The target is a PIN domain-containing protein from Sphingomonas.

Target sequence: MSVVMDASAVLAILFGERGADVAAASARGARLSAVNLTEILEKIARRTGTCDAVLPTLAELKIDIVPFDQHQARLAADLKPQVGKNDSFADRACLSLALSCALPVVSADRAWVDLDIGVDIRMIR

Starting nanobody binder, numbered sequentially along its chain: QVQLVESGGGSVQAGGSLRLSCAASGVLDHIALMGWFRQAPGKQREFVAAIFLFLGITYYADSVKGRFTITRDNAKNTMYLQMDSLKPEDTAVYYCNALRYADADDEYDYWGQGTQVTVSS

In silico complex, binder last:
């Protein structure tokens, strides 16, 4: 029942966006790439000048932070030709984690809904 | 349209306490967070404290951590800042802030008019 969450899903929980309840229901035992953690830390720090409570909050939600490793790097590189115009390294890091773990991705990013890359994509909204 | 009205400011001696209030009215659905910023004369506005409403998680600037406490009364749509162990360095105009969201592209900040806090030694 474990999932990979991208930054958009985690941010939806933190900000209480539409779909936050759906995202929060998947959070326990979810995996978050350390690359996507960077995006979350930057967004919160921009707002409050500090991101000190982010990691304790993710720990309370039981979200596991996963380092980006060599295996994921190969997967992310192989994904480059398959993802669309708005792909980013952070997006491919998330997807590479999901592929490496054979887990679905939970996301708020509607651009992912039509991806056919061997990863189940679940939208929170 | 979110309207924010601060109250509770004033003068106090160092070591004293004050409690600021911020009453919110208007369109209050989808408020993601409420918080406090302050601005001393000749300085940039700085973050003080915030409460993110979905999980109730609070953030504090290092300079006030352990001395200030932010809380919210959902029934009254009012946020409070309890300020204890006040120092002359806390002297500033304190502004209430609310962030209202819809999606990532539709975030709106709302600000109160500010309330003066003066801490004398």
């Amino acid at each position: 029942m474990s999932v990979v969450m991208d930054a958009s899903a985690v941010l939806a929980i933190l900000f209480g966006e539409r779909g936050a309840d759906v995202a929060a229901a998947s959070a326990r035992g979810a995996r978050l790439s350390a690359v996507n953690l960077t995006e979350i830390l930057e967004k919160i720090a921009r707002r409050t000048g500090t991101c000190d409570a982010v990691l304790p909050t993710l720990a309370e939600l039981k979200i596991d932070i996963v380092p980006f490793d060599q295996h994921q790097a190969r997967l992310a590189a192989d994904l480059k030709p398959q993802v669309g115009k708005n792909d980013s390294f952070a997006d491919r890091a998330c997807l590479s984690l999901a592929l490496s773990c054979a887990l679905p991705v939970v996301s708020a990013d509607r651009a992912w809904v039509d991806l056919d890359i061997g990863v189940d994509i679940r939208m929170i909204r | 349209q979110v309207q924010l009205v601060e109250s509770g400011g004033g003068s106090v001696q160092a070591g004293g306490s004050l409690r600021l209030s911020c009453a919110a009215s208007g369109v209050l659905d989808h408020i993601a967070l409420m918080g406090w910023f302050r601005q001393a004369p000749g300085k940039q506005r700085e973050f003080v404290a915030a409460i993110f409403l979905f999980l109730g998680i609070t953030y504090y600037a290092d300079s006030v951590k352990g001395r200030f406490t932010i809380t919210r009364d959902n029934a009254k749509n009012t946020m409070y800042l309890q300020m204890d162990s006040l120092k002359p360095e806390d002297t500033a105009v304190y502004y209430c802030n609310a962030l209202r969201y819809a999606d990532a592209d539709d975030e709106y900040d709302y600000w109160g008019q500010g309330t003066q806090v003066t801490v004398s030694s």

All structures and binding outcomes here are computed predictions, and none has been measured in an experiment.

The binder's Phe54, in CDR2, lies against the target's Ile13, Gly16, Ala20 and Asp21. If you try Phe54Tyr, what outcome do you anticipate? The prediction is an improvement, and this candidate becomes the current lead. The ring keeps its contacts with Ile13, Gly16 and Ala20, while the added hydroxyl forms a hydrogen bond with Asp21. Tyrosine probably suits a nonpolar patch with an acidic edge.

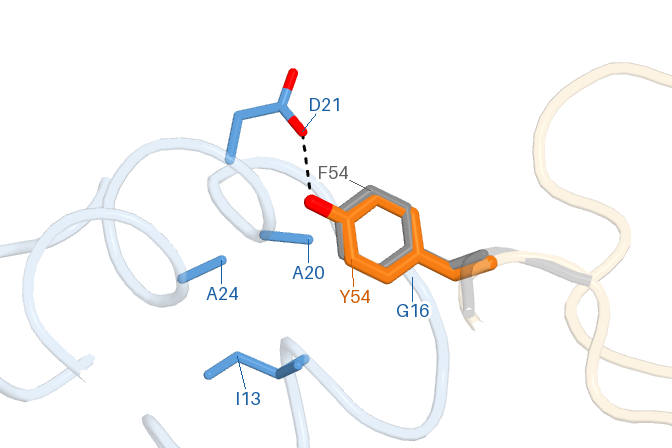
Phe54Tyr is shown with the old side chain in gray, the new one in orange, and target Ile13, Gly16, Ala20 and Asp21 in blue. In every panel, a dashed line is a polar contact in that particular model; the text follows the consensus of the predictions, so the two can differ.

The binder's Ala32, in CDR1, touches target Phe15. Would Ala32Tyr outcompete the current lead? No, it is predicted to lose by a wide margin. Tyr32 still meets Phe15 and gains a hydrogen bond to target Arg47. That arginine pairs with binder Glu107 but loses binder Leu33 and Asn97, suggesting that the large ring disturbs its surroundings.

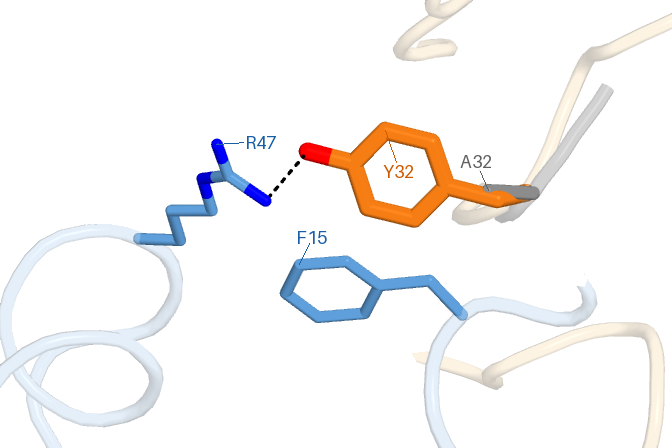
Ala32Tyr is shown beside target Phe15 and Arg47.

In the binder's CDR3, Leu99 rests against target Phe15 and Arg47, while Asp106 has no consistent partner. Is binding lost with Leu99Val and Asp106Tyr? Yes, predicted binding declines sharply. Val99 loses Phe15 and only grazes Arg47, and Tyr106 finds no lasting contact. Valine may be too short to span the site, though the two replacements are not tested separately.

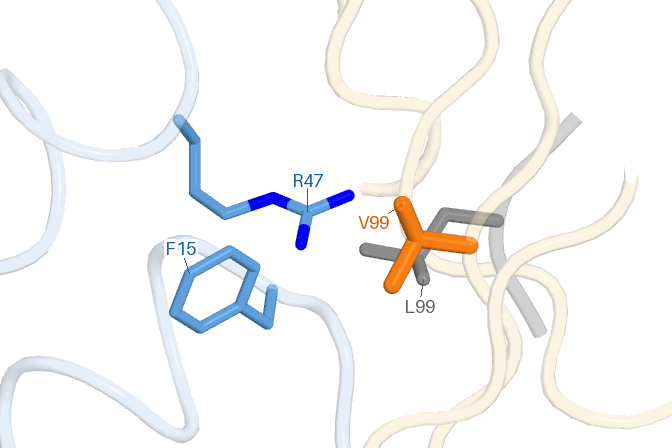
Leu99Val is shown with target Phe15 and Arg47.

In CDR2, binder Phe52 contacts target Phe15, Ile44 and Thr48, and binder Tyr59 covers target Ile44, Thr48, Thr50 and Ala53. Up, down or flat: where do Phe52Ile and Tyr59Thr send binding? Far down, in the prediction. The candidate cannot be placed reliably on the target, so its contacts are unknown. Removing both rings plausibly takes away much of the nonpolar surface that seats the binder.

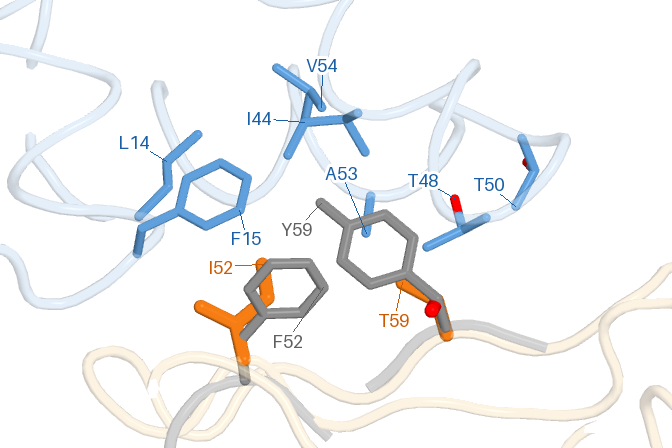
Phe52Ile and Tyr59Thr are overlaid on the earlier design's pose, near target Phe15, Ile44, Thr48, Thr50 and Ala53.

Binder Thr58, in CDR2, brushes target Ala53, and binder Tyr101, in CDR3, meets target Phe15, Glu17 and Lys43. Do Thr58Ile and Tyr101Arg represent an improvement? Yes, a predicted one, and both join Tyr54 in the current lead. Ile58 makes no regular contact. Arg101 stays against Phe15 and forms a salt bridge with Glu17, which may outweigh having the positive Lys43 nearby. Neither replacement is tested alone.

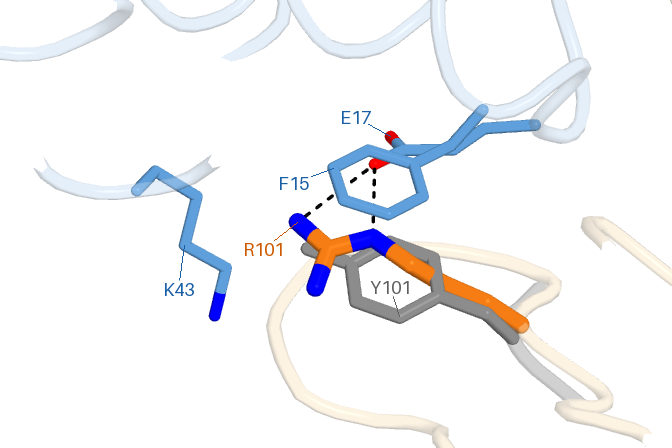
Tyr101Arg is shown among target Phe15, Glu17 and Lys43.

Binder Tyr59 now spreads across target Ile44, Thr48, Thr50, Cys51 and Ala53, while binder Leu99 touches target Phe15 and Arg47. Does Tyr59Lys with Leu99Ile favour or disfavour binding? It strongly disfavours modelled binding. Lys59 gains a salt bridge with target Asp52 but keeps only Thr50 of the ring's partners, and binder Lys65 loses its own bridge to Asp52. Ile99 loses Phe15. New charge pairs seem a poor exchange for this close packing.

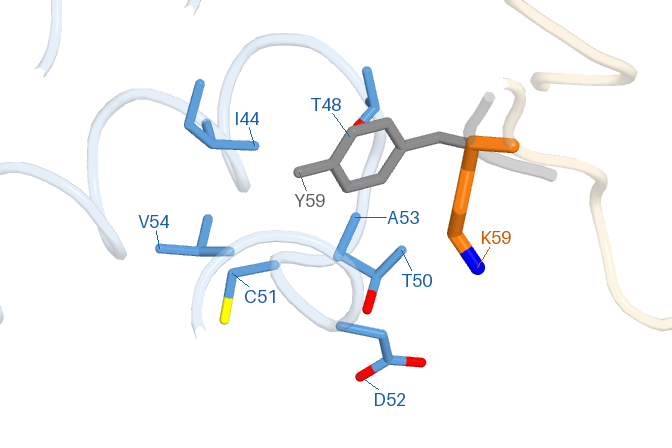
Tyr59Lys is shown with target Ile44, Thr48, Thr50, Cys51, Asp52 and Ala53.

The binder's Phe52 and Tyr59 share target Ile44 and Thr48, while its Tyr54 reaches from target Ile13 to Asp21. What would you anticipate from Phe52Tyr, Tyr54His and Tyr59Leu together? A decline is predicted. Tyr52 loses Thr48, His54 loses Ile13 and the bond to Asp21, and Leu59 touches only Thr48. Contact thins at every altered position, so the cost may be shared.

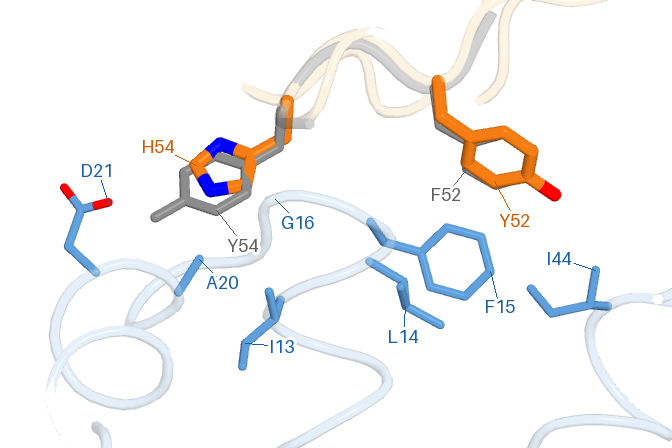
Tyr54His and Phe52Tyr are shown with target Ile13, Phe15, Gly16, Ala20, Asp21 and Ile44.

Binder Leu33, in CDR1, leans on target Arg47. Would Leu33Met outcompete the current lead? Plausibly not: the two are evenly matched in the prediction, and the lead stays. Met33 also leans on Arg47, so either nonpolar side chain appears adequate here.

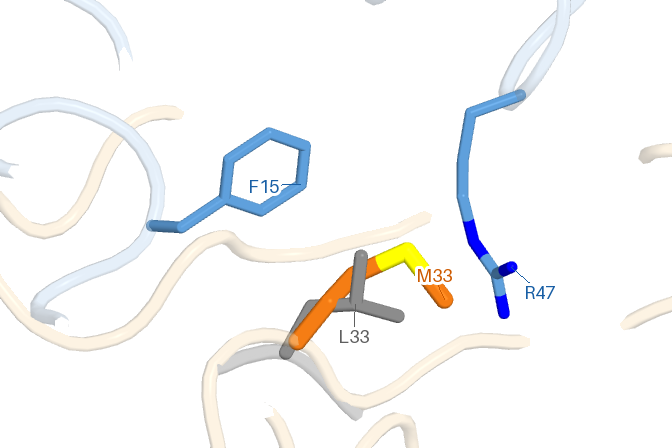
Leu33Met is shown near target Phe15 and Arg47.

Binder Tyr54 contacts target Ile13, Gly16, Ala20 and Asp21, and its CDR2 neighbour Leu55 also touches Ile13. Is binding lost with Tyr54His and Leu55Tyr? Yes, computed binding falls steeply. His54 keeps a hydrogen bond to Asp21 but loses Ile13 and Ala20, while Tyr55 meets target Ile13 and Leu61. The hydrogen bond may be insufficient without the larger ring's packing, or the extra bulk at 55 may fit poorly.

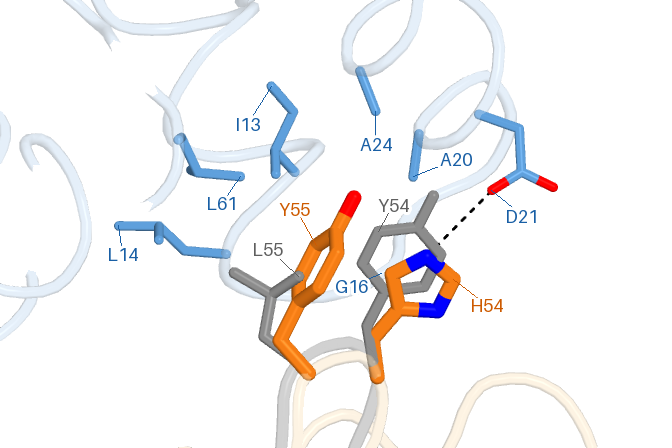
Tyr54His and Leu55Tyr are shown with target Ile13, Gly16, Ala20, Asp21 and Leu61.

Binder Ala32 touches target Phe15, binder Leu33 touches target Arg47, and binder Ile57, in CDR2, skims target Ala53 and Thr57. Up, down or flat with Ala32Ser, Leu33Met and Ile57Val? Predicted binding goes up, and all three pass into the current lead. Ser32 adds a hydrogen bond to the backbone of Phe15, Met33 keeps Arg47, and Val57 settles against Thr57. Small adjustments of fit may explain the gain, which belongs to the set as a whole.

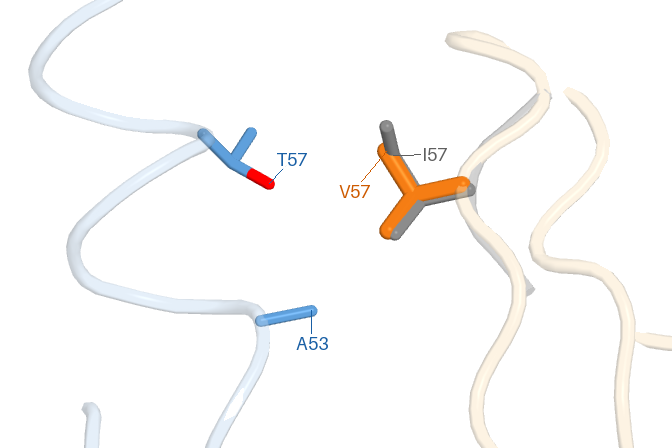
Ile57Val is shown beside target Ala53 and Thr57.

Binder Ser32 bonds to the backbone of target Phe15, and binder Phe52 sits against target Phe15, Ile44 and Thr48. Are Ser32Gly and Phe52Leu an improvement? No, they are a predicted regression. Gly32 has no hydroxyl to offer and only grazes target Leu14 and Phe15. Leu52 meets Leu14 in place of the ring's former partners, probably leaving that nonpolar patch underfilled.

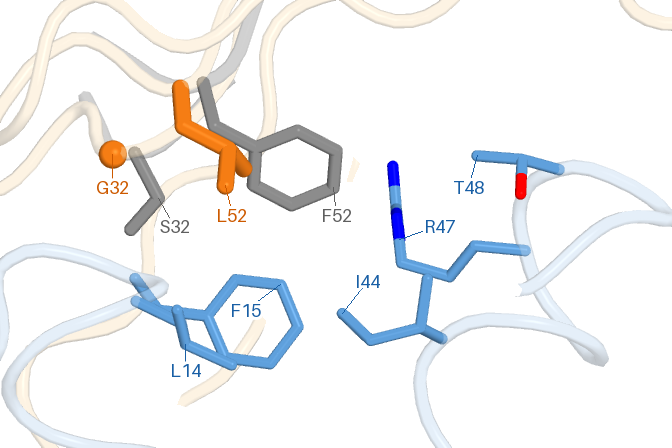
Phe52Leu and Ser32Gly are shown with target Leu14, Phe15, Ile44 and Thr48.

Binder Phe52 and Tyr59 cover the target around Ile44 and Thr48, and binder Arg101 pairs with target Glu17. Do Phe52Ala, Tyr59Asn and Arg101Asn favour or disfavour binding? They are predicted to disfavour it heavily. Ala52 scarcely reaches target Leu14, Asn59 retains only target Thr50, and Asn101 trades the salt bridge for a hydrogen bond. Binder Met33 picks up target Phe15 and Thr48, but that apparently cannot make up for the losses.

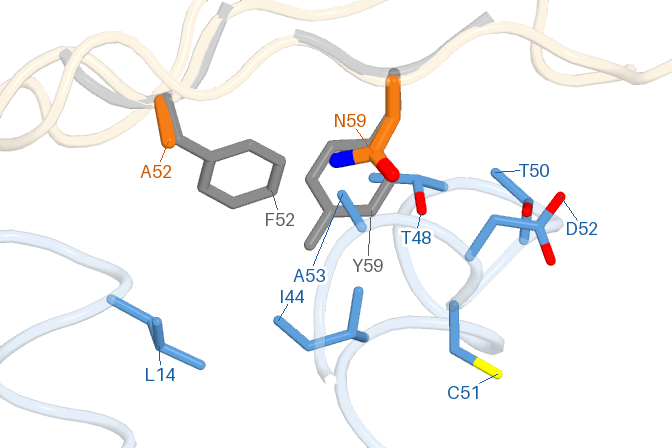
Tyr59Asn and Phe52Ala are shown with target Leu14, Ile44, Thr48, Thr50 and Ala53.

The binder's Leu99 and Arg101 both touch target Phe15, and they also meet target Arg47 and Glu17 respectively. If you try Leu99Ile with Arg101His, what do you expect? The computed outcome is a decline. His101 keeps Phe15 but holds Glu17 by a hydrogen bond instead of a salt bridge. Ile99 again misses Phe15, which suggests that branching matters here even at equal size.

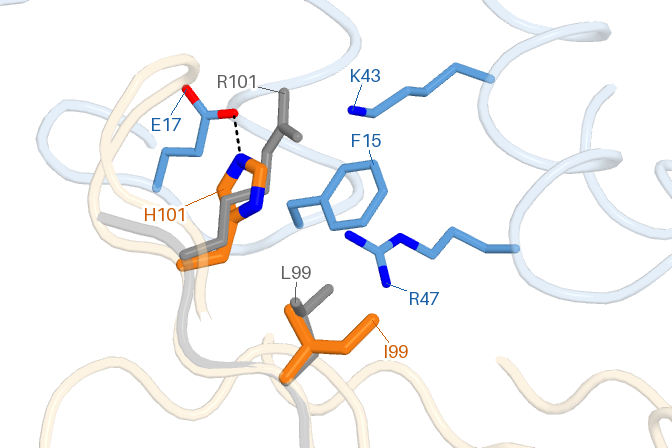
Arg101His and Leu99Ile are shown with target Phe15, Glu17, Lys43 and Arg47.

Binder His30, in CDR1, lies against target Arg18, and binder Ala102, in CDR3, forms a backbone-to-backbone hydrogen bond with the same residue. Would His30Tyr with Ala102Pro outcompete the current lead? Plausibly not: predicted binding is about equal, and neither is kept. Tyr30 adds contact with target Glu17, and binder Asp103 gains a salt bridge with target Arg125. Pro102 preserves the backbone bond. The contacts do not explain why the additions bring no gain.

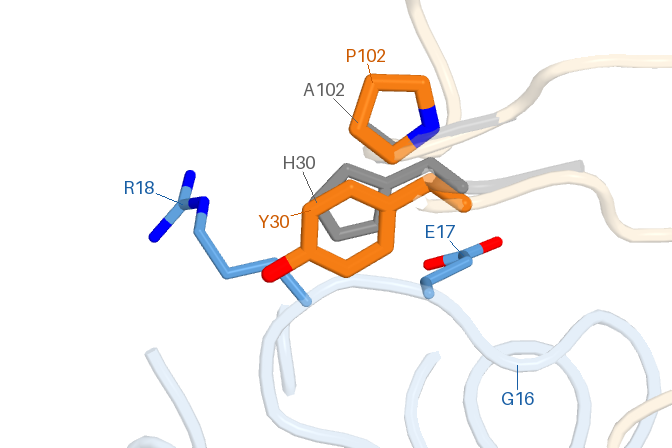
Ala102Pro and His30Tyr are shown with target Gly16, Glu17 and Arg18.

Binder Ser32 touches target Phe15 and bonds to its backbone. Is binding lost with Ser32Ala? No, it is preserved in the prediction, and the lead retains serine. Alanine gives up the hydrogen bond but still touches Phe15, so that bond seems to add little. Since Leu33Met alone is also neutral, Ile57Val becomes the likeliest source of the trio's earlier gain, though it is not tested alone.

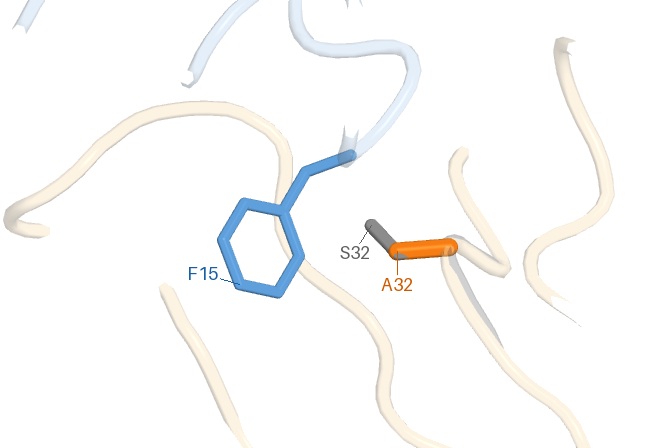
Ser32Ala is shown beside target Phe15.

Binder Leu99 lies against target Phe15 and Arg47. Up, down or flat with Leu99Arg? Modelled binding goes far down. Arg99 loses Phe15 and brings its positive charge close to Arg47, and binder Ser32 loses its bond to the target backbone. Repulsion and lost nonpolar contact probably both contribute.

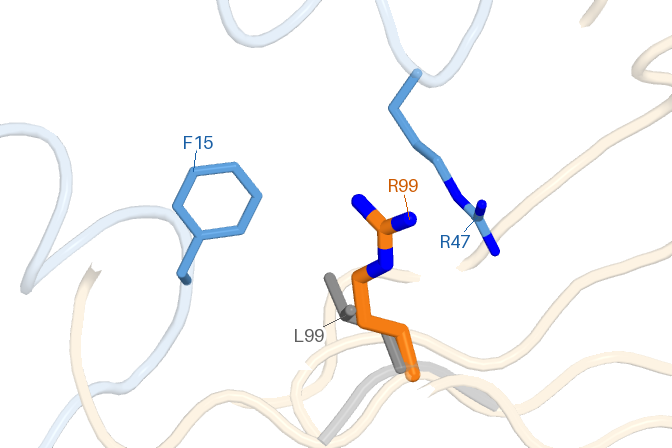
Leu99Arg is shown with target Phe15 and Arg47.

Binder Leu55 contacts target Ile13 and Leu61, binder Leu99 contacts target Phe15 and Arg47, and binder Ala104, in CDR3, just reaches target Glu17 and Arg125. Do Leu55Asn, Leu99Met and Ala104Ile improve binding? No, a large regression is predicted. No dependable arrangement of the complex emerges, so new contacts cannot be described. A polar asparagine facing nonpolar residues is one possible cause, and the altered shape at 99 is another.

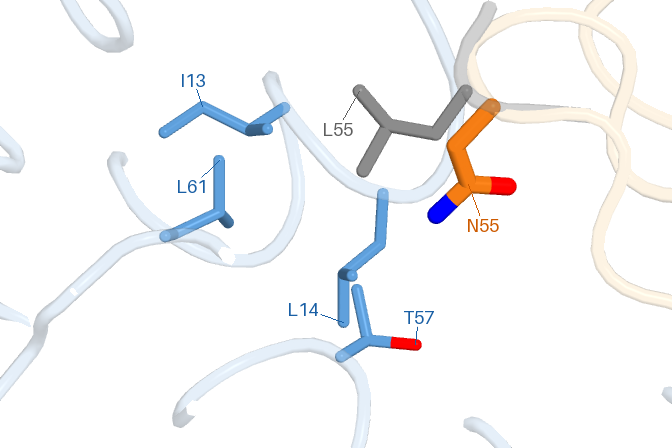
Leu55Asn is overlaid on the earlier design's pose, near target Ile13, Leu14, Thr57 and Leu61.

Binder Ser32 engages target Phe15, while binder Tyr54 covers target Ile13, Gly16 and Ala20 and bonds to Asp21. Does Ser32Gly with Tyr54Arg favour or disfavour binding? It greatly disfavours predicted binding. Arg54 forms a salt bridge with Asp21 but loses Ile13 and Ala20, and Gly32 makes only faint contact. As with histidine at 54, engaging the aspartate seems not to replace the ring's packing, although glycine may share the blame.

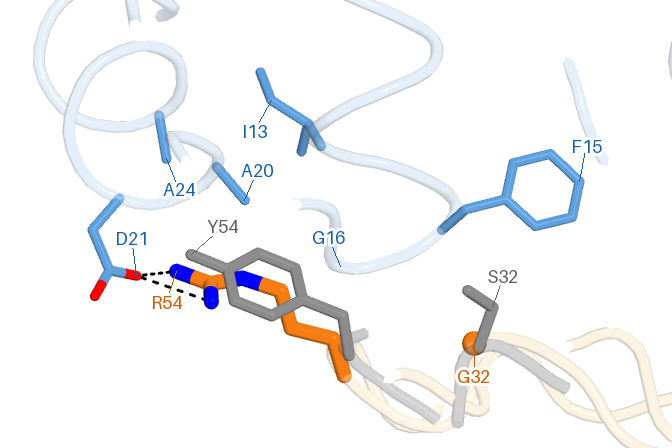
Tyr54Arg and Ser32Gly are shown with target Ile13, Phe15, Gly16, Ala20 and Asp21.

The best design overall carries Ala32Ser, Leu33Met, Phe54Tyr, Ile57Val, Thr58Ile and Tyr101Arg. It is predicted to bind far better than the starting nanobody, and its interface is modelled with confidence.

Final sequence: QVQLVESGGGSVQAGGSLRLSCAASGVLDHISMMGWFRQAPGKQREFVAAIFLYLGVIYYADSVKGRFTITRDNAKNTMYLQMDSLKPEDTAVYYCNALRRADADDEYDYWGQGTQVTVSS

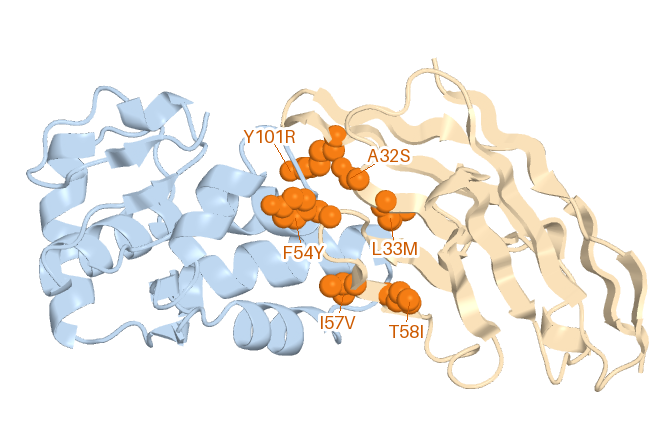
The whole final complex is shown with the target in pale blue, the binder in pale orange, and the side chains that differ from the start as orange spheres.

For this target, the predictions favour a closely fitted nonpolar core. The binder's Phe52 and Tyr59 cover the target around Ile44 and Thr48, its Leu55 meets target Ile13 and Leu61, and its Leu99 spans target Phe15 and Arg47. Every candidate that alters one of these fares worse, although only position 99 is tested alone. At binder position 54, the predictions favour tyrosine, which combines ring packing with a hydrogen bond to target Asp21.

Around that core, the favoured design matches charges: binder Arg101 with target Glu17, binder Asp103 with target Arg18, binder Asp109 with target Arg47, and binder Lys65 with target Asp52. Elsewhere on the binder, alanine or serine suits position 32, leucine or methionine suits 33, and valine probably suits 57, while 30 and 102 tolerate the pair of replacements tried. The predictions argue against a bulky ring at 32, a positive charge at 99, and giving up aromatic or leucine packing to gain a hydrogen bond or salt bridge.